Recognition of a bacterial DUF1653 protein by a nanobody

One lysine stood out at the modelled binding site. Set in a strand of the target, a bacterial DUF1653 domain-containing protein, it met a nanobody tyrosine with its hydrocarbon stem and a nanobody glutamate with its charge.

Target sequence: MGEKKLGKYIHYKGNLYEIIAFGKHSENLEDMVIYKALYESEEFGKDMIWIRPEKNFFEMVEINGIKKARFTFLE

Starting nanobody: QVQLVESGGGLVQAGGSLRLSCAASGFTISRSLVYWYRQAPGKEREWVAAIITITGSTRYADSVKGRFTISRDNAKNTVYLQMNSLKPEDTAVYYCNVTVIGDKGPGPEYWGQGTQVTVSA

Backbone model:
Amino acid sequence: MGEKKLGKYIHYKGNLYEIIAFGKHSENLEDMVIYKALYESEEFGKDMIWIRPEKNFFEMVEINGIKKARFTFLE
Amino acid sequence: QVQLVESGGGLVQAGGSLRLSCAASGFTISRSLVYWYRQAPGKEREWVAAIITITGSTRYADSVKGRFTISRDNAKNTVYLQMNSLKPEDTAVYYCNVTVIGDKGPGPEYWGQGTQVTVSA
């Protein structure tokens, strides 16, 4: 069960993000997640807003043979 | 020195119970994403259960739902896997994996050495 809701999420590397909205890709109608990094990076600065397909956000991924949730709901 | 140590494995008859422990030292487990994985001989390592130690929120693989319970004891810096109604199919080495939540990007990841669980018919 992937929890589809606004709030804070943990990426499998331990980075924190916040889903701030759900939307649709205007041309292909793909469900999208709009989310904000809760950390500062040298390349992207503070509070970068990211977008990815909802299916991709909530899927399991395989990292070096180990299956993990890409993002896990925190609060 | 940072360590994760699993314990509590052993030989048990089908229908029996075991409690695995994953004890952390050298870091505090209380702000972490913790997985239990298992690997049977000749098979790929598979996830079993997960807990977010801040909130206590849990997730389970379908094959263990209703039989296994993951929990935490932050005072003992330990995460547990209670395994009930064990089946021969649960025979595997069980591994604890911890990713510490990073406030400024990625957090460190740790693995334990594994503990053997053998369930006889």

Residues are numbered sequentially along each chain, without an antibody numbering scheme. The lysine was target Lys68, and its partners were binder Tyr35 and Glu109. Nearby, the binder's framework lay against target Ile66 and Met60, while the CDR2 and CDR3 loops reached Ile10, Leu74 and the stretch from Lys13 to Leu16.

All structures and outcomes here were computed from models of the interface, and none was measured. Each variant was built on and compared with the baseline, the best design up to that point. Edits always refer to the binder.

Variant 1. T55S shortened a CDR2 threonine that rested on target Leu74, and G107E replaced a CDR3 glycine whose backbone hydrogen-bonded to that of target Lys13. The pair appeared, in prediction, to impair binding severely and was dropped. No reliable placement of the nanobody emerged. A lost methyl group or a loop deprived of glycine's flexibility could each have been responsible.

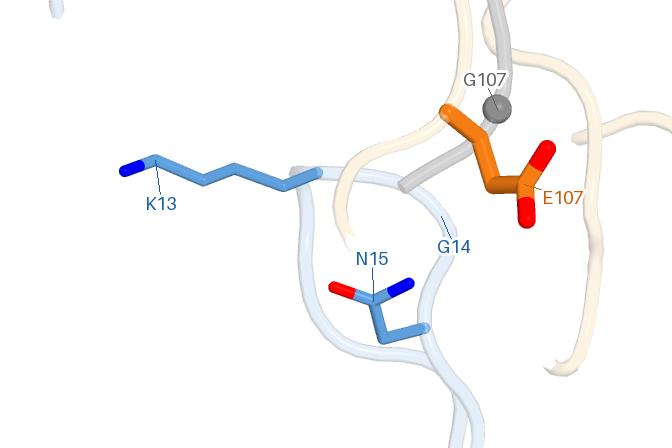
G107E beside target Lys13, Gly14 and Asn15, with the old side chain gray, the new one orange and target residues blue. Dashes in these pictures mark polar contacts in a single prediction; the text follows the consensus of the predictions, so the two can differ.

Variant 2. I52F enlarged a CDR2 residue that touched target Ile10, Thr72 and Leu74, while I101V trimmed a CDR3 residue lying on target Ile10 and Leu16. What these edits produced was weaker predicted binding, and the baseline stood. The modelled arrangement was uncertain. Crowding by the ring or a gap left by valine may have disturbed the packing around Ile10.

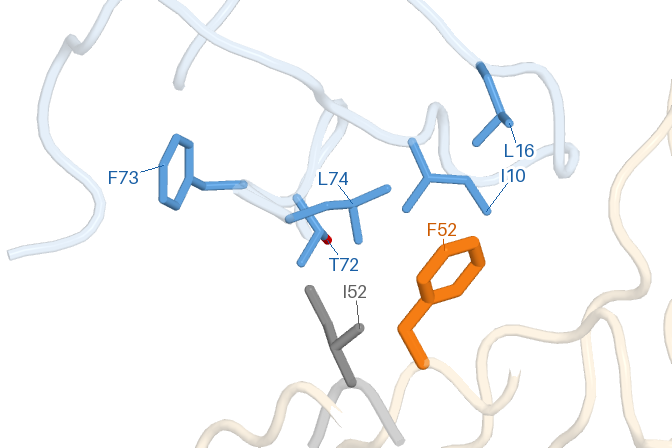
I52F among target Ile10, Leu16, Thr72, Phe73 and Leu74.

Variant 3. G105I added a branched side chain where CDR3 only grazed target Gly14, Asn15 and Tyr39. The thing to know about this edit is that it left the predicted interaction much as it was, so it was not kept. Ile105 lay against Tyr39, the backbone at binder positions 102 and 104 hydrogen-bonded to Asn15, and binder Pro106 traded Asn15 for target Lys13. The loop apparently rearranged its contacts without net profit.

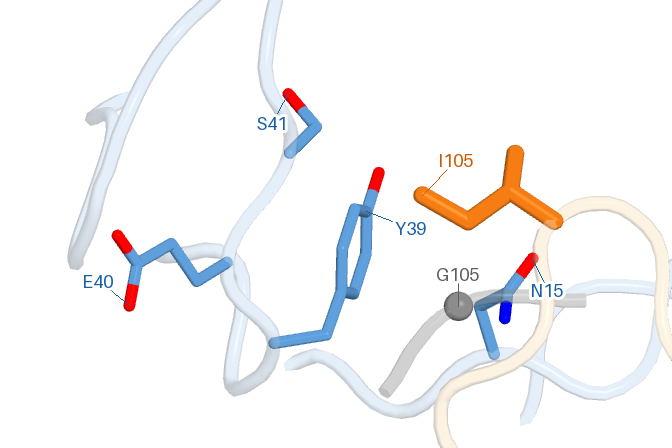
G105I near target Asn15, Tyr39, Glu40 and Ser41.

Variant 4. S57R lengthened a CDR2 serine that had no lasting contact with the target. It appeared to improve predicted binding and entered the baseline. Arg57 formed a salt bridge with target Glu3 and lay against Phe73, although it also approached the like charge of Lys5. Its reach and its flat, charged tip probably engaged surface that serine could not.

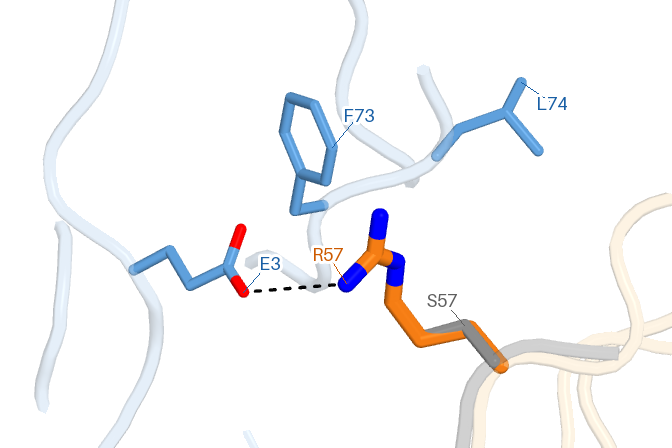
S57R with target Glu3, Phe73 and Leu74.

Variant 5. G102S placed a small polar side chain on a CDR3 glycine that shared a backbone hydrogen bond with target Gly14. What it produced was essentially unaltered predicted binding, and glycine stayed. The Gly14 bond survived and the backbone at binder positions 102 and 105 gained bonds to target Asn15, but binder Pro106 no longer rested on that residue. Gain and loss seem to have balanced.

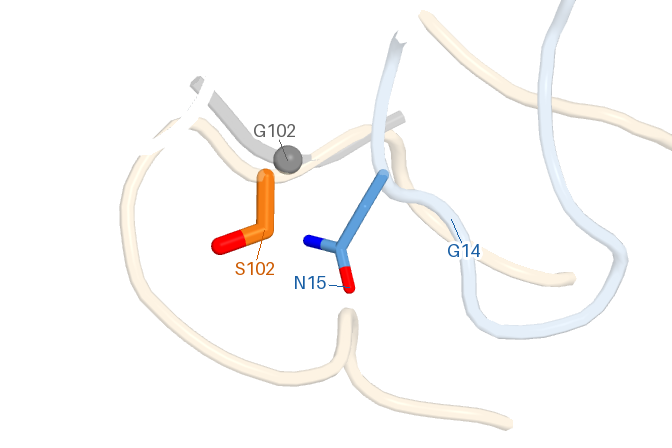
G102S next to target Gly14 and Asn15.

Variant 6. R57K exchanged the arginine that met target Glu3 and Phe73 for lysine, and N97Q lengthened a CDR3 asparagine hydrogen-bonded to target Lys68. Together they greatly weakened the predicted interaction and were discarded. The complex could not be modelled with confidence. Both edits preserved chemical class, which suggests that shape or reach mattered at one position at least.

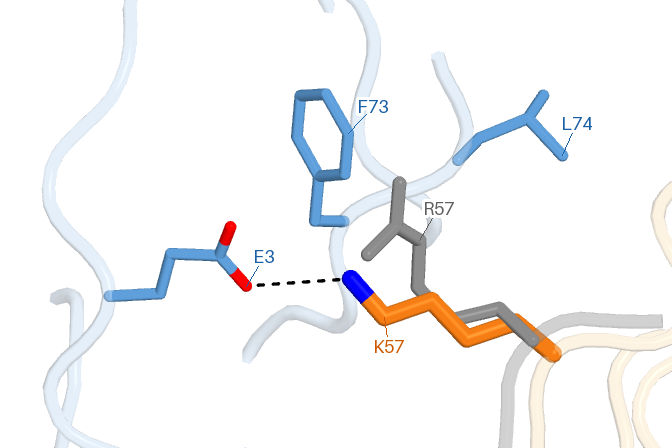
R57K near target Glu3, Phe73 and Leu74.

Variant 7. G102L put a bulky hydrophobic residue in place of the glycine bonded to the backbone of target Gly14. It appeared to impair predicted binding severely, and the baseline was unchanged. No dependable binding geometry was found. Since serine had been tolerated, the likely difficulty was leucine's bulk at a point where the two backbones came close.

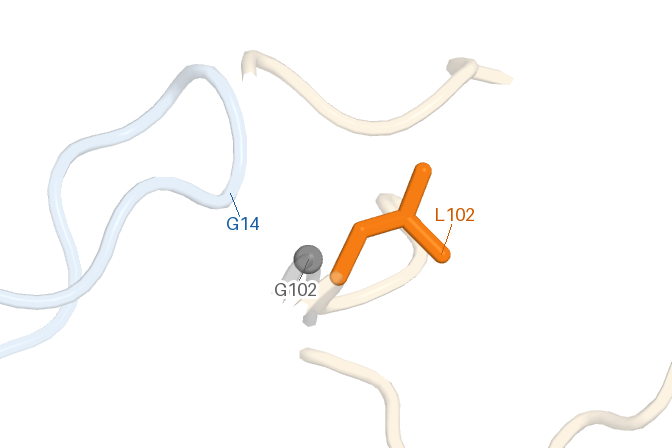
G102L beside target Gly14.

Variant 8. L33D substituted an acid for a CDR1 leucine that leaned on target Thr72. What it produced was far weaker predicted binding, so leucine was retained. The nanobody's position became uncertain. Aspartate probably gave up nonpolar packing and brought a charge to a place where shedding water was costly.

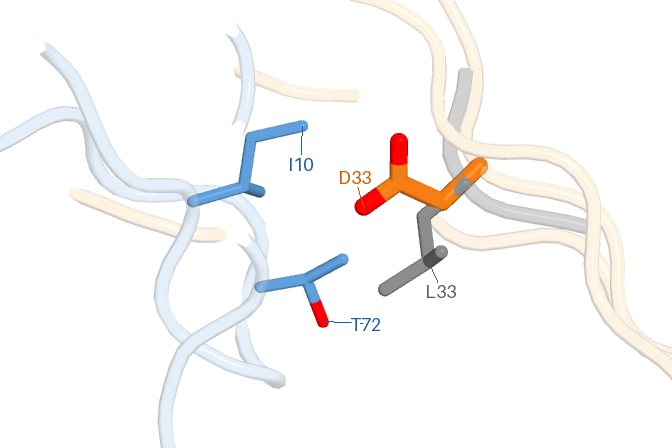
L33D, laid onto the earlier design's pose, with target Ile10 and Thr72.

Variant 9. R59P removed a CDR2 arginine hydrogen-bonded to the backbone of target Met1, and K104A removed a CDR3 lysine that brushed target Tyr39 and Glu40. The thing to know about this pair is that it sharply weakened the predicted interaction, and it went no further. The model gave no trustworthy complex. Proline could not supply arginine's hydrogen bond and may have distorted the backbone, but the lysine's loss could also have contributed.

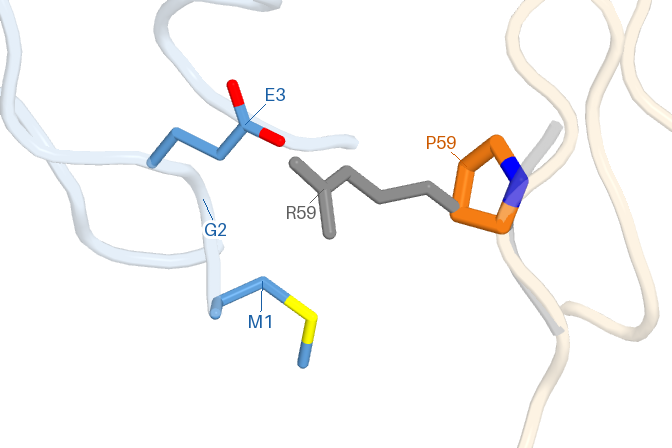
R59P, laid onto the earlier design's pose, with target Met1, Gly2 and Glu3.

Variant 10. L33Q made the residue on target Thr72 polar, and R57K again replaced the arginine at target Glu3 and Phe73. The combination appeared to impair predicted binding greatly and was set aside. Its placement was unreliable. The result fitted a need for nonpolar character at position 33, as aspartate had suggested, but the accompanying lysine prevented a firm attribution.

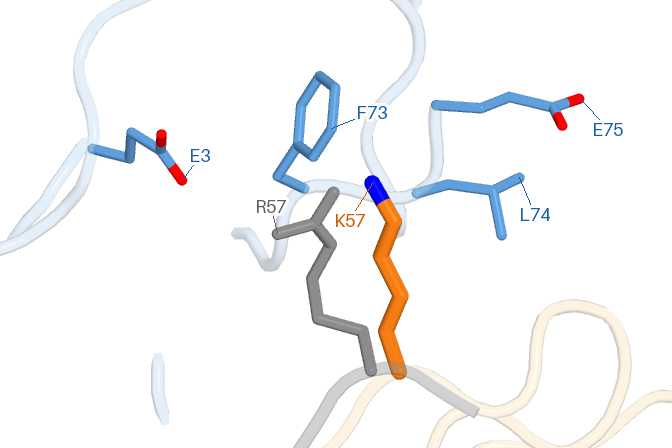
R57K near target Glu3, Phe73, Leu74 and Glu75.

Variant 11. I54F enlarged a CDR2 residue with no consistent target contact, and G105K put a charge on the glycine skimming target Gly14, Asn15 and Tyr39. What they produced was much weaker predicted binding, and neither was kept. Phe54 reached target Glu75, Lys105 found no stable partner, and binder Ile101 picked up target Leu74. Meanwhile binder Ile52, Asn97 and Thr99 lost their respective contacts with target Ile10, Lys68 and Lys13. One or both edits may have shifted the nanobody away from central contacts.

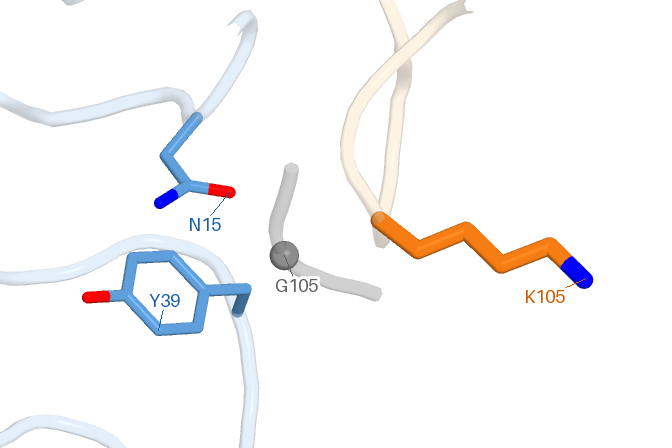
G105K near target Asn15 and Tyr39.

Variant 12. I52V took one carbon from the isoleucine touching target Ile10, Thr72 and Leu74. The thing to know about this edit is that it strengthened the predicted interaction, and it joined the baseline. Val52 rested on Ile10 alone. A gain despite reduced contact suggested that isoleucine had been too large, a reading compatible with the phenylalanine result in variant 2.

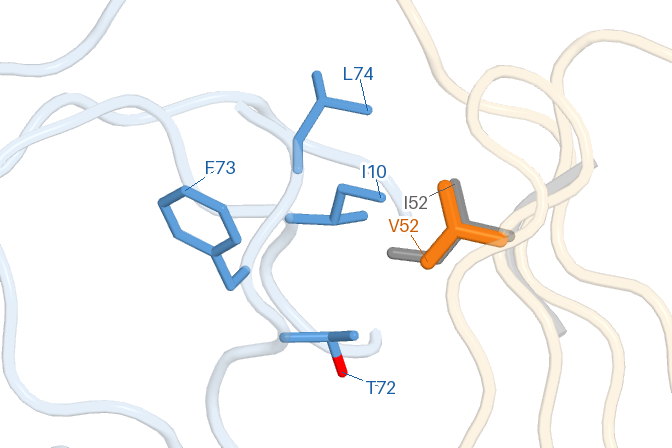
I52V among target Ile10, Thr72, Phe73 and Leu74.

Variant 13. G102S returned, now alongside Val52, at the glycine bonded to target Gly14. It appeared to have no appreciable effect on predicted binding and was not adopted. As before, the Gly14 bond held, and backbone bonds to target Asn15 replaced the packing by binder Pro106. This exchange seemed independent of the CDR2 edit.

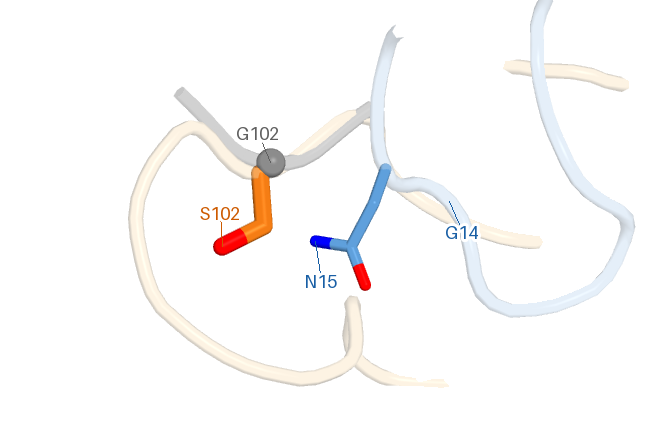
G102S with target Gly14 and Asn15.

Variant 14. E109D shortened the CDR3 glutamate that formed a salt bridge with target Lys68. What it produced was practically unaltered predicted binding, and glutamate remained. Asp109 kept the bridge, and binder Thr99 added a hydrogen bond to Lys68. The flexible lysine could probably accommodate an acid of either length.

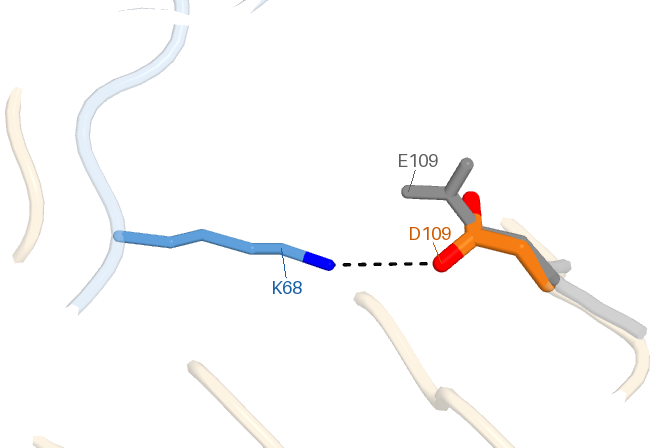
E109D opposite target Lys68.

Variant 15. D103Y introduced an aromatic ring at a CDR3 aspartate in glancing contact with target Leu38 and Tyr39. It left the predicted interaction about the same and was not carried forward. Tyr103 settled on target Leu16, and binder Arg59 hydrogen-bonded to the backbone of target Met1. The contacts did not explain why no benefit followed.

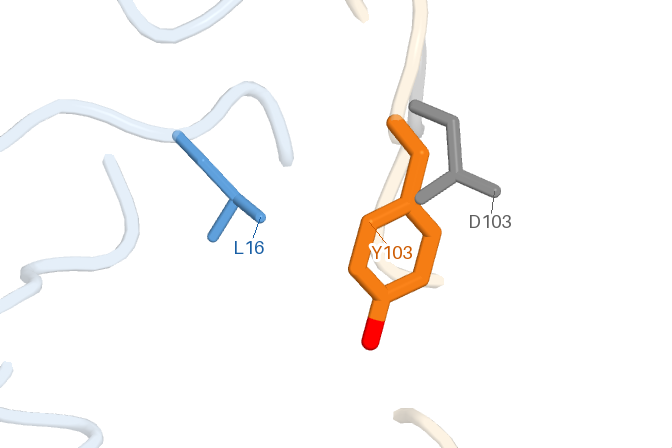
D103Y beside target Leu16.

Variant 16. A50P and I54P placed prolines in CDR2, where Ala50 had no regular target contact and Ile54 by now lay on target Leu74. The pair appeared to improve predicted binding, and both entered the baseline. Pro50 met target Met1, while Pro54 preserved the Leu74 contact. Added packing, a stiffer loop or both may have helped, though neither proline was tested alone.

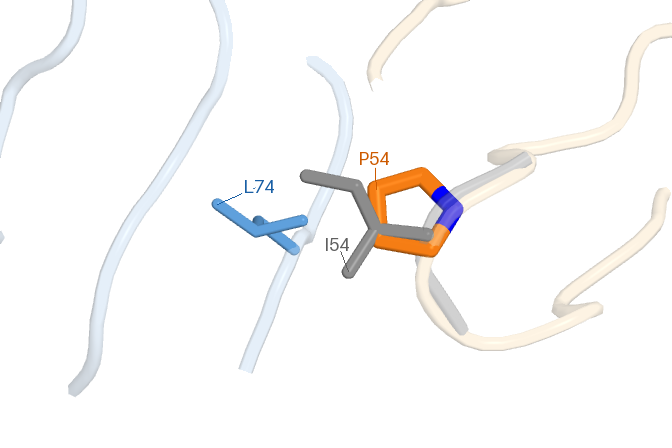
I54P against target Leu74.

Variant 17. D103N neutralized the aspartate that lightly touched target Leu16, Leu38 and Tyr39. What it produced was virtually unaltered predicted binding, so the baseline stood. Asn103 still grazed Leu38 and Tyr39. Taken with the tyrosine result, this implied that the charge here mattered little.

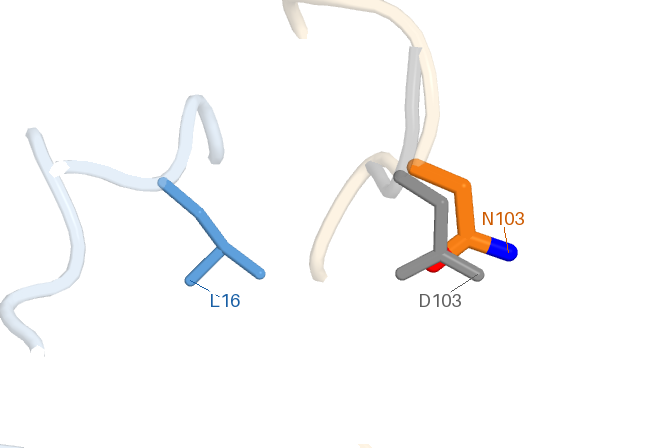
D103N near target Leu16.

Variant 18. V52I added a carbon to the valine resting on target Ile10, this time between the CDR2 prolines. The thing to know about this edit is that it weakened the predicted interaction, and valine stayed. Ile52 touched target Ile10 and Thr72, but binder Leu33 lost its own contact with Thr72. The larger side chain may have displaced that leucine, in keeping with a tight space.

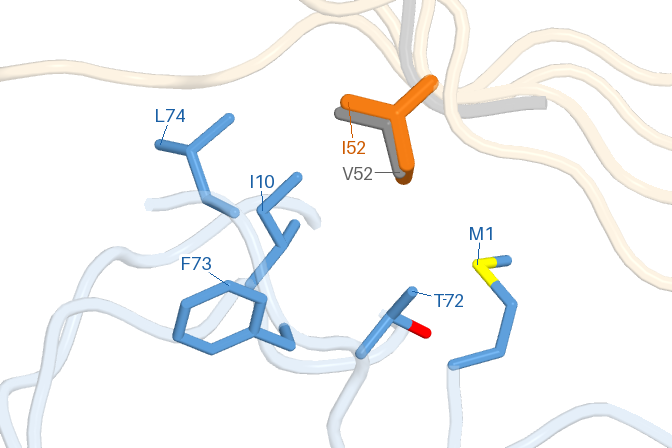
V52I among target Met1, Ile10, Thr72, Phe73 and Leu74.

The best design overall was variant 16, carrying A50P, I52V, I54P and S57R, all in CDR2. Its interface was modelled with confidence, and its predicted binding was far better than the starting nanobody's.

Final nanobody: QVQLVESGGGLVQAGGSLRLSCAASGFTISRSLVYWYRQAPGKEREWVAPIVTPTGRTRYADSVKGRFTISRDNAKNTVYLQMNSLKPEDTAVYYCNVTVIGDKGPGPEYWGQGTQVTVSA

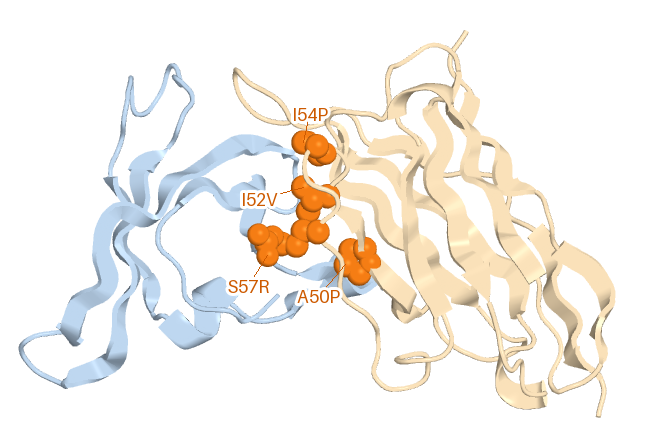
The whole final complex, with the target pale blue, the binder pale orange and side chains that differ from the start as orange spheres.

The predictions favored compact nonpolar residues against this target's hydrophobic surface: binder Leu33 on Thr72, Val52 and Ile101 on Ile10, Thr55 on Leu74, and the paired Pro50 and Pro54 on Met1 and Leu74. They favored arginine at binder position 57, which in the final model retained its contact with target Phe73 but not the Glu3 salt bridge.

Target Lys68 was served by binder Tyr35, Asn97 and an acid of either length at 109. Binder Gly102 and Gly107 supplied backbone bonds to target Gly14 and Lys13. The framework contacts, never varied, placed binder Tyr37, Arg45 and Trp111 on target Ile66, and Trp47 on Met60.

The predictions argued most clearly against an acid at binder position 33, side chains larger than valine at 52, and bulk at 102, where glycine or serine served. Position 103 accepted varied chemistry, and additional contacts in that part of CDR3 brought no predicted gain.